The target was a Roadblock/LAMTOR2 domain-containing protein from Methanobacterium, possibly a single domain of it: MKPISEQINEVLQQMEYKSDILESYVIRKDGLIMTSSNPHVKNHMIAAMAASLINIGEKTLNDIGKDNLEKVLIKGEKLQIVIMGSSTVALVCAVESTANLGMVFLKMKRAVEKIFQIIKDAYID

The starting design was an 86-residue minibinder: DEDEDVVVEIERIKTPGERIILIEMDGPGLEVLIIFKVKKKDDDDEDLEEHEEELKKKFKQWFKMFPKFLENEEEEIREKKRRRRQ

Structure prediction before any mutation:
């Protein structure tokens, strides 16, 4: 018996293992936070800011076409935030400022595909 | 009357098979790159121009809020990751 949130968390843990990814979150594009890689942390401020950014872009651009967030890179001095979207959710990762972003992008792409499939398979009529 | 610390540029890029809206934000100590993929619907660049100032304003507000959150979260995130790896 394995809830969707636990299945997603396993994907996050695997993605973070021996990587420059420090913490990750899965959010719905309407702003709901589905899960995070660290269940001890209850404050998802970085994920909330990601949801706000998605809402700004998607609400404003929806009138032009049906846009999906593809990628966001936020580069700070000590921390970087990488966001990747799919049609239904977004994956948000906090990464080392010195991270190999190419490798981070690859790991995130694999994770997003797995997470999308988990959500799709759980879809019930 | 806008805060000049943050510059936001918005571009539409056309490639074979897809169109991309690229948003670049640049401010003190922080750079942001945002990429949206647009499913092709007979394109009208005038519609983006109508929304451009609204987008810039909202993203500038977002940008001003984000550095404060990042400062608060960085050390906590690093300590948790360090503990899990060891």
């Amino acid at each position: 018996m394995k809830p969707i949130s636990e299945q997603i968390n396993e994907v996050l843990q695997q993605m973070e293992y021996k990587s420059d990814i420090l913490e990750s979150y899965v959010i719905r594009k309407d702003g709901l936070i589905m899960t995070s890689s660290n269940p001890h942390v209850k404050n998802h401020m970085i994920a909330a800011m990601a949801a706000s950014l998605i809402n700004i872009g998607e609400k404003t651009l929806n009138d032009i076409g049906k846009d999906n967030l593809e990628k966001v890179l936020i580069k700070g001095e000590k921390l970087q935030i990488v966001i990747m979207g799919s049609s239904t959710v977004a994956l948000v990762c906090a990464v080392e400022s010195t991270a190999n972003l190419g490798m981070v992008f690859l790991k995130m792409k694999r994770a997003v595909e797995k997470i999308f499939q988990i959500i799709k398979d759980a879809y019930i009529d | 009357d806008e805060d000049e610390d943050v510059v936001v540029e918005i571009e539409r890029i056309k490639t074979p098979g897809e169109r991309i809206i690229l948003i670049e934000m640049d401010g003190p100590g922080l750079e942001v790159l945002i990429i949206f993929k647009v499913k092709k619907k007979d394109d009208d660049d005038e519609d983006l121009e109508e929304h451009e100032e609204e987008l810039k304003k909202k993203f500038k507000q977002w940008f001003k809020m984000f550095p404060k959150f990042l400062e608060n979260e960085e050390e906590e995130i690093r300590e948790k990751k360090r503990r899990r790896r060891q």

The site joined a strand edge to a largely nonpolar surface. The binder's third strand, from Glu31 to Lys37, made backbone hydrogen bonds along the target's Asn68 to Lys75. The binder's long helix lay across the target's helical residues from Met45 to Ile64 and continued toward the target's Leu79 and Leu22. All structures and outcomes here were computed, so they are predictions of binding and not measurements. Each variant was built on the best design so far, the incumbent, and compared with it.

The first variant combined Ile34 to Met, Val38 to Ala and Asp44 to Lys, and it was predicted to strengthen the interaction. On the third strand, Met34 kept isoleucine's contacts with the target's Leu53 and Val72, while Ala38 settled against target Asp67, which valine had only grazed. Loop position 44 had no steady contact either way. The binder's Arg19 also gained a salt bridge to target Asp67, though its Leu70 left target Ile81. No single edit could be credited, and all three were carried forward.

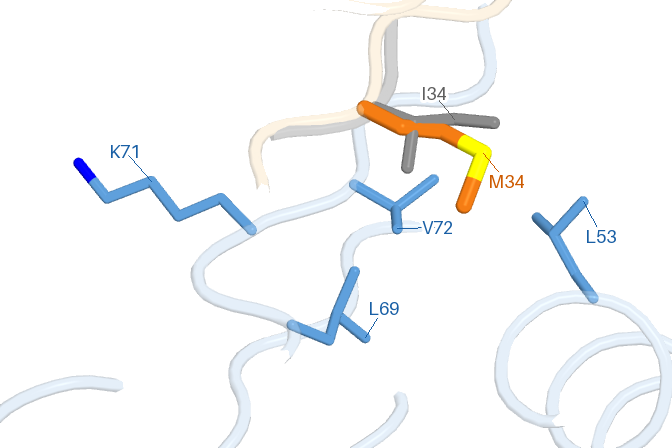
Ile34 to Met near target Leu53 and Val72, with the old side chain gray, the new one orange and target residues blue. Throughout, dashed lines are the polar contacts of just the one model drawn; the text goes by what most predictions agree on, which may be fewer bonds.

For Phe59 to Lys with Phe69 to Ala, the predicted effect on binding was strongly unfavorable. Both rings belonged to the helix, Phe59 resting on the target's Leu53 and Ile56, and Phe69 on its Met45 and Ile46. The variant could not be placed reliably. Putting a charge on one nonpolar patch while uncovering another was the likely cost.

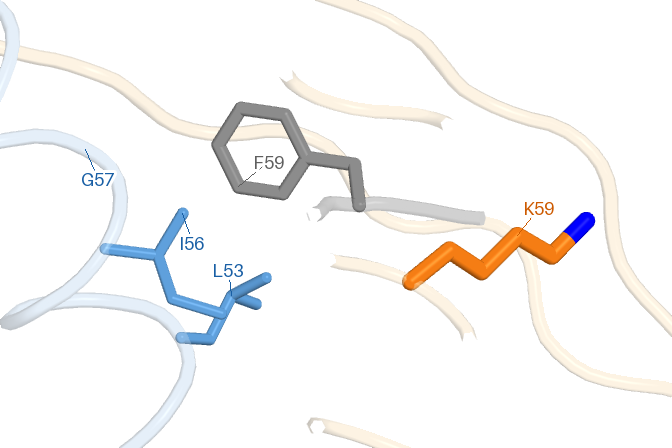
Phe59 to Lys, overlaid on the incumbent's pose, near target Leu53, Ile56 and Gly57.

With Ile21 to Asp and Met34 to Arg, the modelled binding outlook was sharply negative. Ile21, on the second strand, had touched target Leu61, and Met34 had met target Leu53 and Val72. No dependable complex emerged. Either edit may have sufficed, since burying a charge against hydrocarbon strips away its water without supplying a partner.

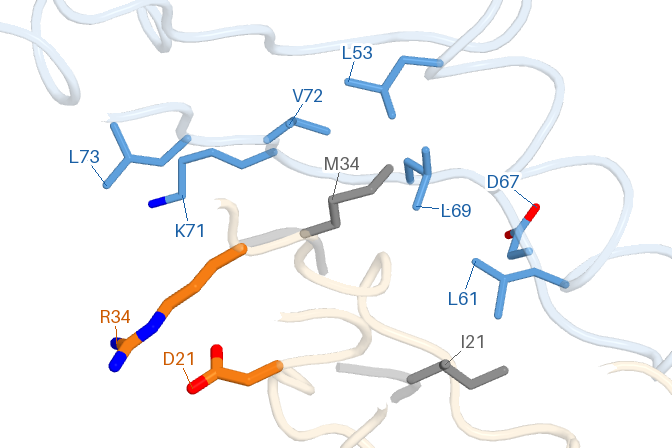
Met34 to Arg and Ile21 to Asp near target Leu53, Leu61 and Val72.

Introduced into this binder, Leu30 to Val was a neutral change for predicted binding. Leucine, at the start of the third strand, had leaned on target Ile74, which the shorter valine only brushed. Small gains appeared elsewhere, including binder Leu55 against target Ile56. The leucine contact seemed dispensable.

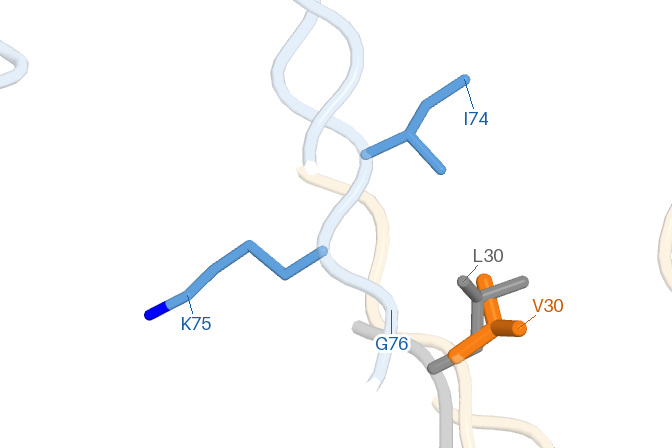
Leu30 to Val beside target Ile74 and Lys75.

Taken alone, Leu33 to Phe was expected to bind about as tightly as the incumbent. Both residues hydrogen-bonded to target Leu73 through the backbone. Strand pairing uses main-chain atoms, which probably explains why the larger side chain mattered little.

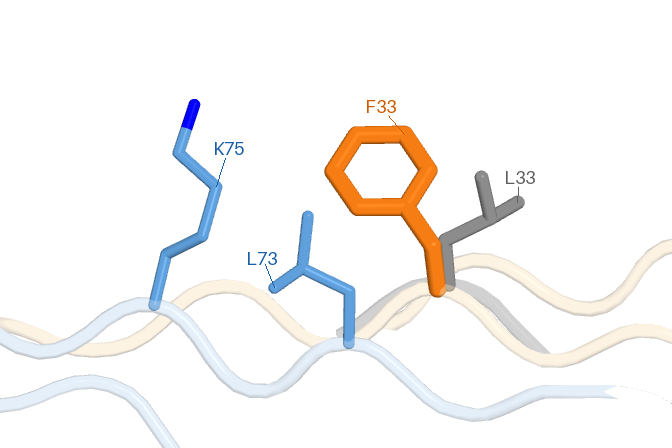
Leu33 to Phe beside target Leu73 and Lys75.

The thing to know about Ile35 to Leu with Met65 to Phe is that it left the predicted interaction much as it was. Leu35 preserved the strand's backbone bonds to target Glu70 and Lys71 and still lay against Glu70. In the helix, Met65 had scarcely reached target Met49, and phenylalanine found no lasting partner.

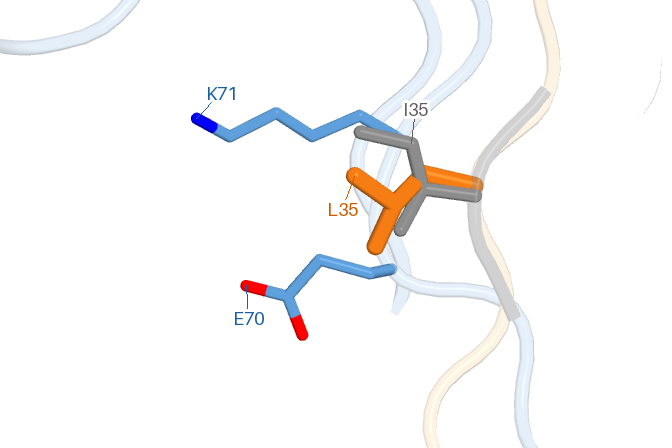
Ile35 to Leu beside target Glu70 and Lys71.

For Phe36 to Leu with His51 to Ala, the computed effect on binding was essentially null. Leu36 occupied the same strand position against target Gly57, Glu58, Leu61 and Leu69, and also reached Asp67, suggesting that aromaticity was unnecessary there. In the helix, alanine loosened histidine's hold on target Thr60 and Ile64 at no evident net cost.

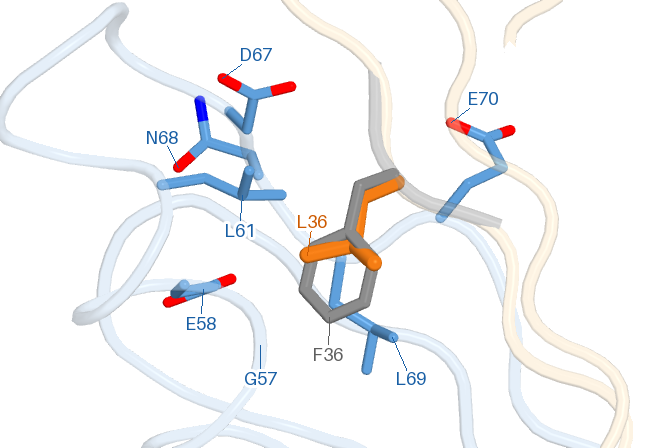
Phe36 to Leu among target Gly57, Glu58, Leu61 and Leu69.

With Glu31 to Asp, Glu54 to Asp and Ile77 to Leu, the predicted binding outlook was neutral. Asp31 kept the strand's backbone bond to target Lys75, and helix position 54 lost only a faint touch on target Thr60. Late in the helix, Leu77 extended from target Leu22 to Glu23 and Leu79, and binder Lys81 paired with target Glu96. These additions brought no clear benefit.

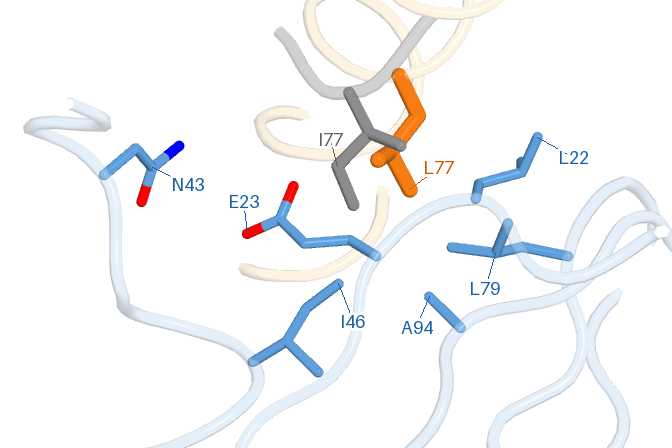
Ile77 to Leu near target Leu22, Glu23 and Leu79.

Introduced together, Leu48 to Ile and Ile77 to Phe made little difference to modelled binding. Early in the helix, Ile48 added target Leu61 to its contact with Ile64. Phe77 spread beyond target Leu22 onto Glu23, Ile46, Leu79 and Ala94. The contacts did not explain why this broader coverage went unrewarded.

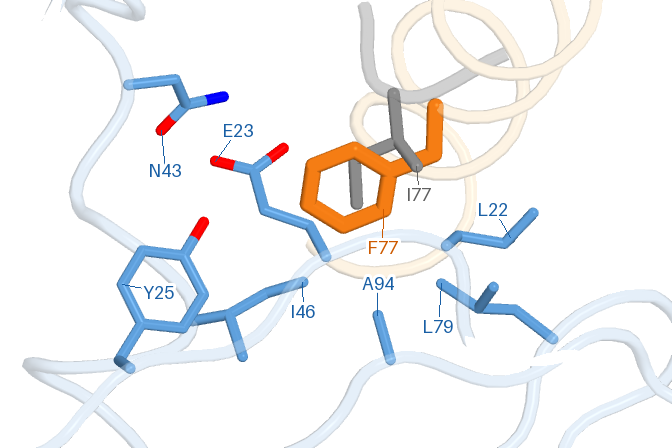
Ile77 to Phe near target Leu22, Ile46, Leu79 and Ala94.

On its own, Lys58 to Asp was predicted to bind about as well as the incumbent. This helix residue lay against target Ile56 before and after. Neither side chain formed a salt bridge with the target, which may be why reversing the charge was tolerated.

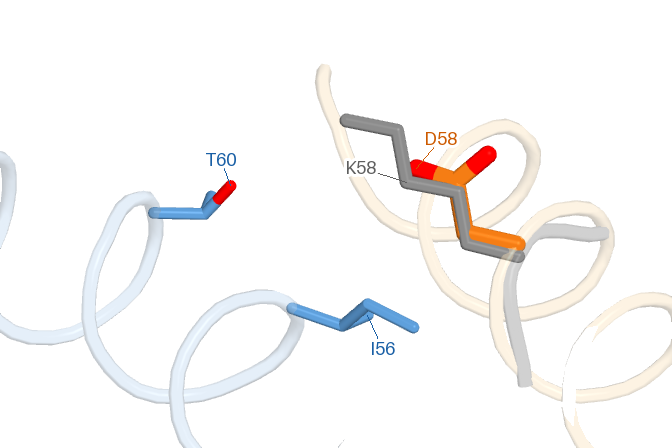
Lys58 to Asp near target Ile56 and Thr60.

Gly29 to Phe, Asp47 to Glu and Phe59 to Tyr together left the computed interaction about level. Loop position 29 still only skimmed target Lys75 through Glu77, and helix position 47 stayed on target Ile64. Tyr59 retained the ring's contacts with target Leu53 and Ile56 and added hydrogen bonding to the backbone of Leu53 and Gly57, while binder His51 slipped off target Ile64.

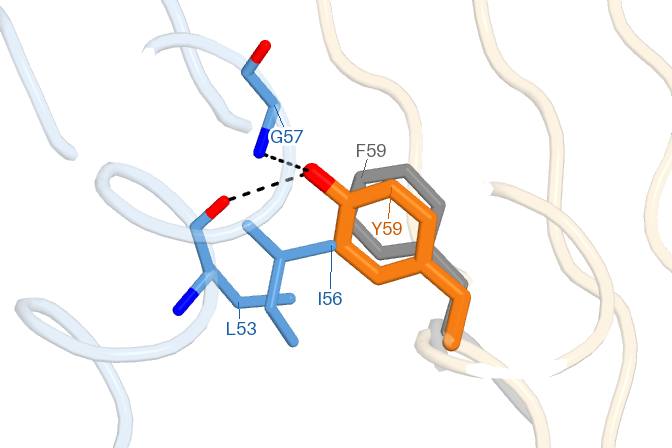
Phe59 to Tyr against target Leu53, Ile56 and Gly57.

For Val32 to Tyr, Ile35 to Asp and Glu76 to Ser, the predicted effect was heavily unfavorable. On the strand, Val32 had sat against target Ile74, and Ile35 against target Glu70. Glu76, in the helix, had hardly met target Lys42. The variant's placement was too uncertain to interpret. Tyrosine may have crowded the interface, and aspartate, a poor strand former, may have repelled target Glu70, but the causes were not separated.

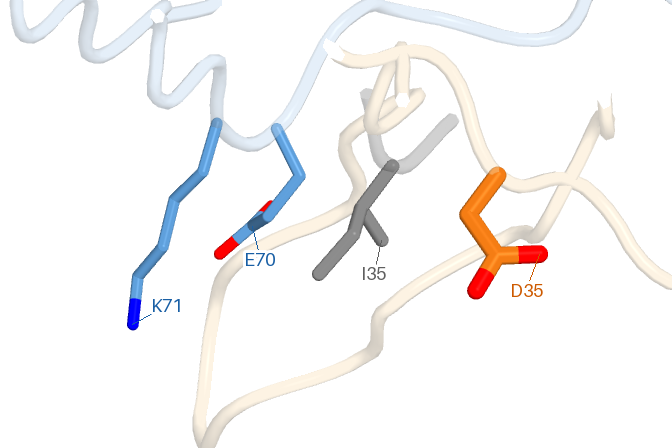
Ile35 to Asp, overlaid on the incumbent's pose, near target Glu70 and Lys71.

With Phe59 to Tyr and Arg78 to Trp, the expected binding outlook was unchanged. Tyr59 again hydrogen-bonded to the backbone of target Leu53 and Gly57. Farther along the helix, tryptophan gave up arginine's salt bridge to target Glu96 and its bond to the backbone of target Lys78, leaving glancing contacts. Either those polar links mattered little, or the two edits offset each other.

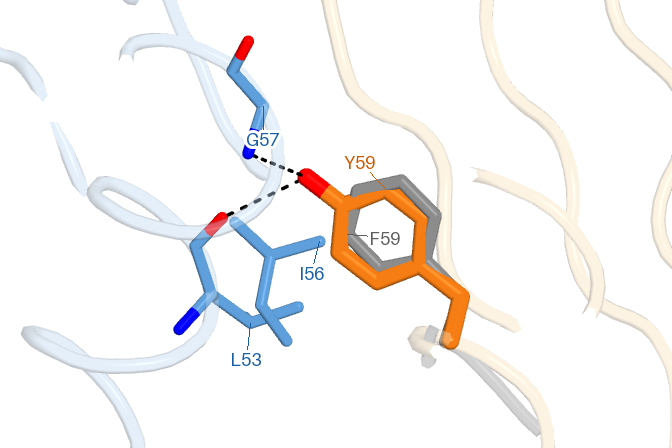
Phe59 to Tyr near target Leu53, Ile56 and Gly57.

Introduced together, Met34 to Phe and Glu74 to Asp were a setback for predicted binding. Phe34 reached target Gly57 and Leu69 as well as Leu53 and Val72, and Asp74, in the helix, moved closer to target Lys78 and Leu79. However, binder Arg19 lost its salt bridge to target Asp67. A rigid ring may have fitted less comfortably than flexible methionine, although the aspartate could have shared the blame.

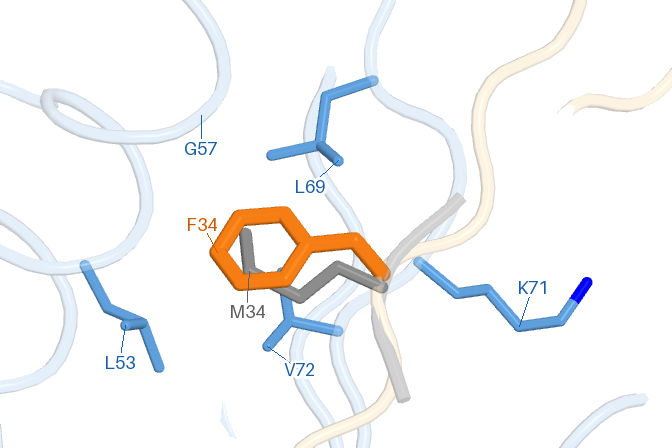
Met34 to Phe among target Leu53, Gly57, Leu69 and Val72.

Taken as a pair, Leu30 to Val and Ile35 to Thr were expected to bind about as tightly as the incumbent. Val30 again drew back from target Ile74. Thr35 stopped resting on target Glu70 but kept the backbone bonds, and binder Lys37 formed a salt bridge with that glutamate. Threonine, branched like isoleucine, generally suits a strand.

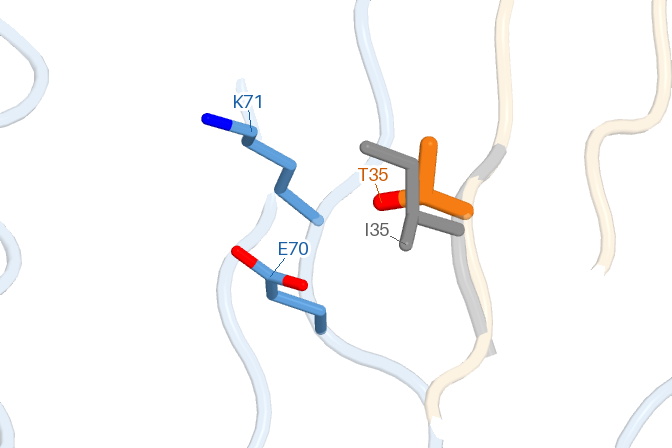
Ile35 to Thr beside target Glu70 and Lys71.

The thing to know about Phe69 to Tyr is that it strengthened the predicted interaction. The helix ring shifted from target Met45 and Ile46 to Met45 and Met49. Binder Phe59 gained contact with target Gly57, binder Leu70 regained target Ile81, and binder Glu73 hydrogen-bonded to the backbone of target Met45. The hydroxyl showed no bond of its own to the target, so the benefit perhaps came from reseating the helix. This edit was carried forward.

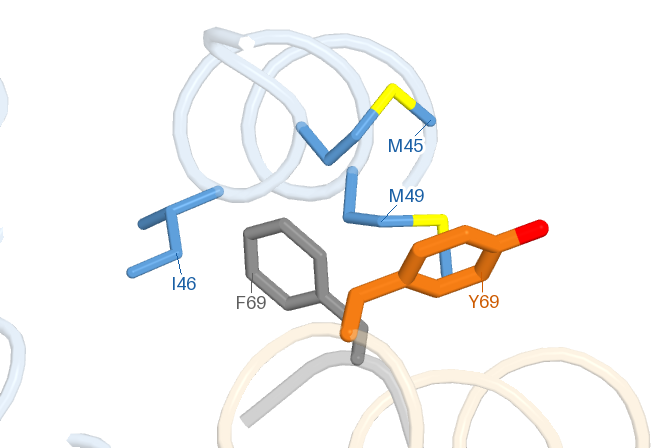
Phe69 to Tyr near target Met45, Ile46 and Met49.

For Leu33 to Phe, now on the Tyr69 incumbent, the modelled effect on binding was null. The strand's backbone bond to target Leu73 persisted, again suggesting that the main chain did the work here.

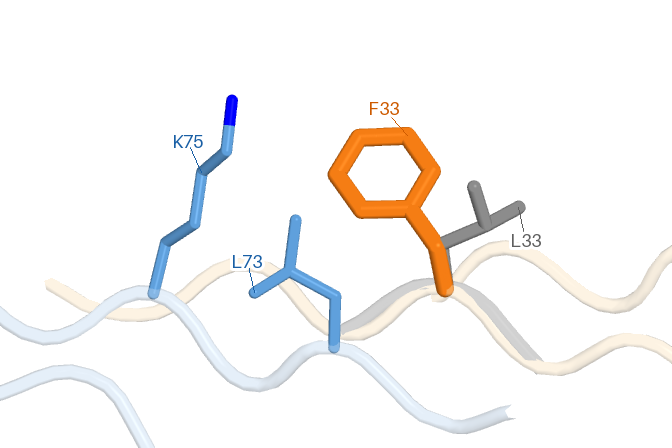
Leu33 to Phe next to target Leu73 and Lys75.

With Ile23 to Val and Glu73 to Phe, the predicted binding outlook was positive. Position 23, on the second strand, had no steady target contact before or after. In the helix, Glu73 had lain by target Asn43, Met45 and Ile46. Phe73 gave up Met45 but reached target Tyr25, Leu79, Ile81 and Ala94, and binder Glu76 gained a hydrogen bond to target Asn43. Binder Leu30 and Trp62 lost target Ile74, and binder Ile77 lost target Ala94. Filling a nonpolar hollow with a ring was the likelier cause, though it was not tested alone. Both edits were carried forward.

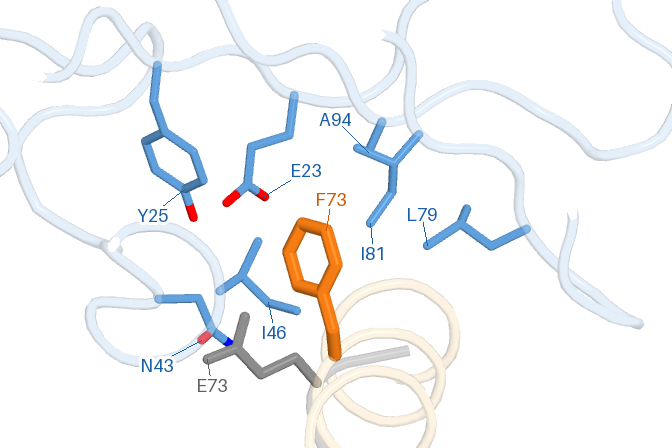
Glu73 to Phe among target Tyr25, Ile46, Leu79, Ile81 and Ala94.

Introduced into this incumbent, Ile77 to Val was neutral for computed binding. The smaller helix residue still met target Leu22 and Leu79. Like leucine and phenylalanine earlier, it suggested that this position accepted nonpolar side chains of varied size.

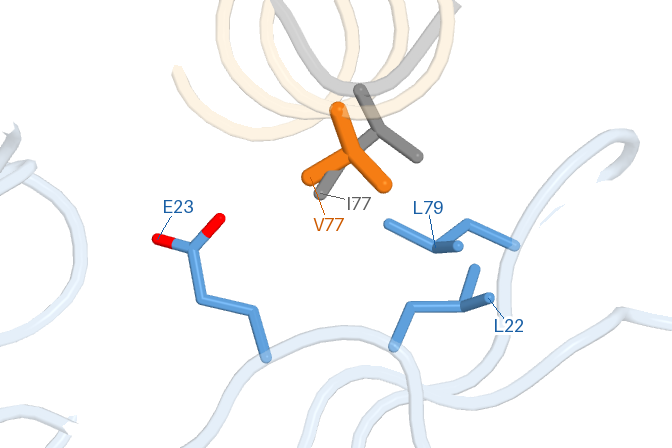
Ile77 to Val near target Leu22, Glu23 and Leu79.

The best design overall carried Val23, Met34, Ala38, Lys44, Tyr69 and Phe73. It had a confidently modelled interface and was predicted to bind far better than the start: DEDEDVVVEIERIKTPGERIILVEMDGPGLEVLMIFKAKKKDDKDEDLEEHEEELKKKFKQWFKMFPKYLENFEEEIREKKRRRRQ

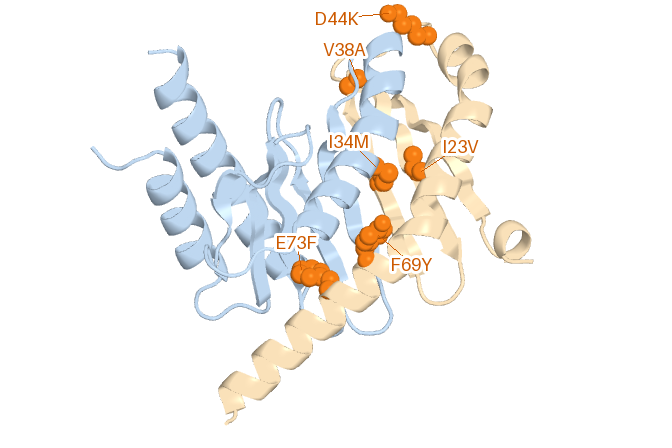
The final complex, with the target pale blue, the binder pale orange and side chains that differ from the start as orange spheres.

For this target, the predictions favored a paired strand backed by nonpolar packing. Binder positions 31, 33, 35 and 37 supplied the backbone bonds, and conservative edits at the first three were tolerated. Between them, the favored side chains were valine at 32 against target Ile74, methionine at 34 against target Leu53 and Val72, and phenylalanine or leucine at 36 against target Leu61 and Leu69. Along the helix, the predictions favored aromatics: phenylalanine or tyrosine at 59 over target Leu53 and Ile56, tyrosine at 69 by target Met45 and Met49, and phenylalanine at 73 in the hollow around target Ile46, Leu79 and Ile81. Binder Trp62 and Phe66 also covered this face but were never varied.

The predictions argued against charges at binder positions 21, 34, 35 and 59, large rings at 32 and 34, and alanine at 69, although each warning came from a variant with several edits. Extra contact at 77 and a charge reversal at 58 offered little, so predicted binding seemed to depend more on matching side chains to the central nonpolar surface than on adding contacts at its edges.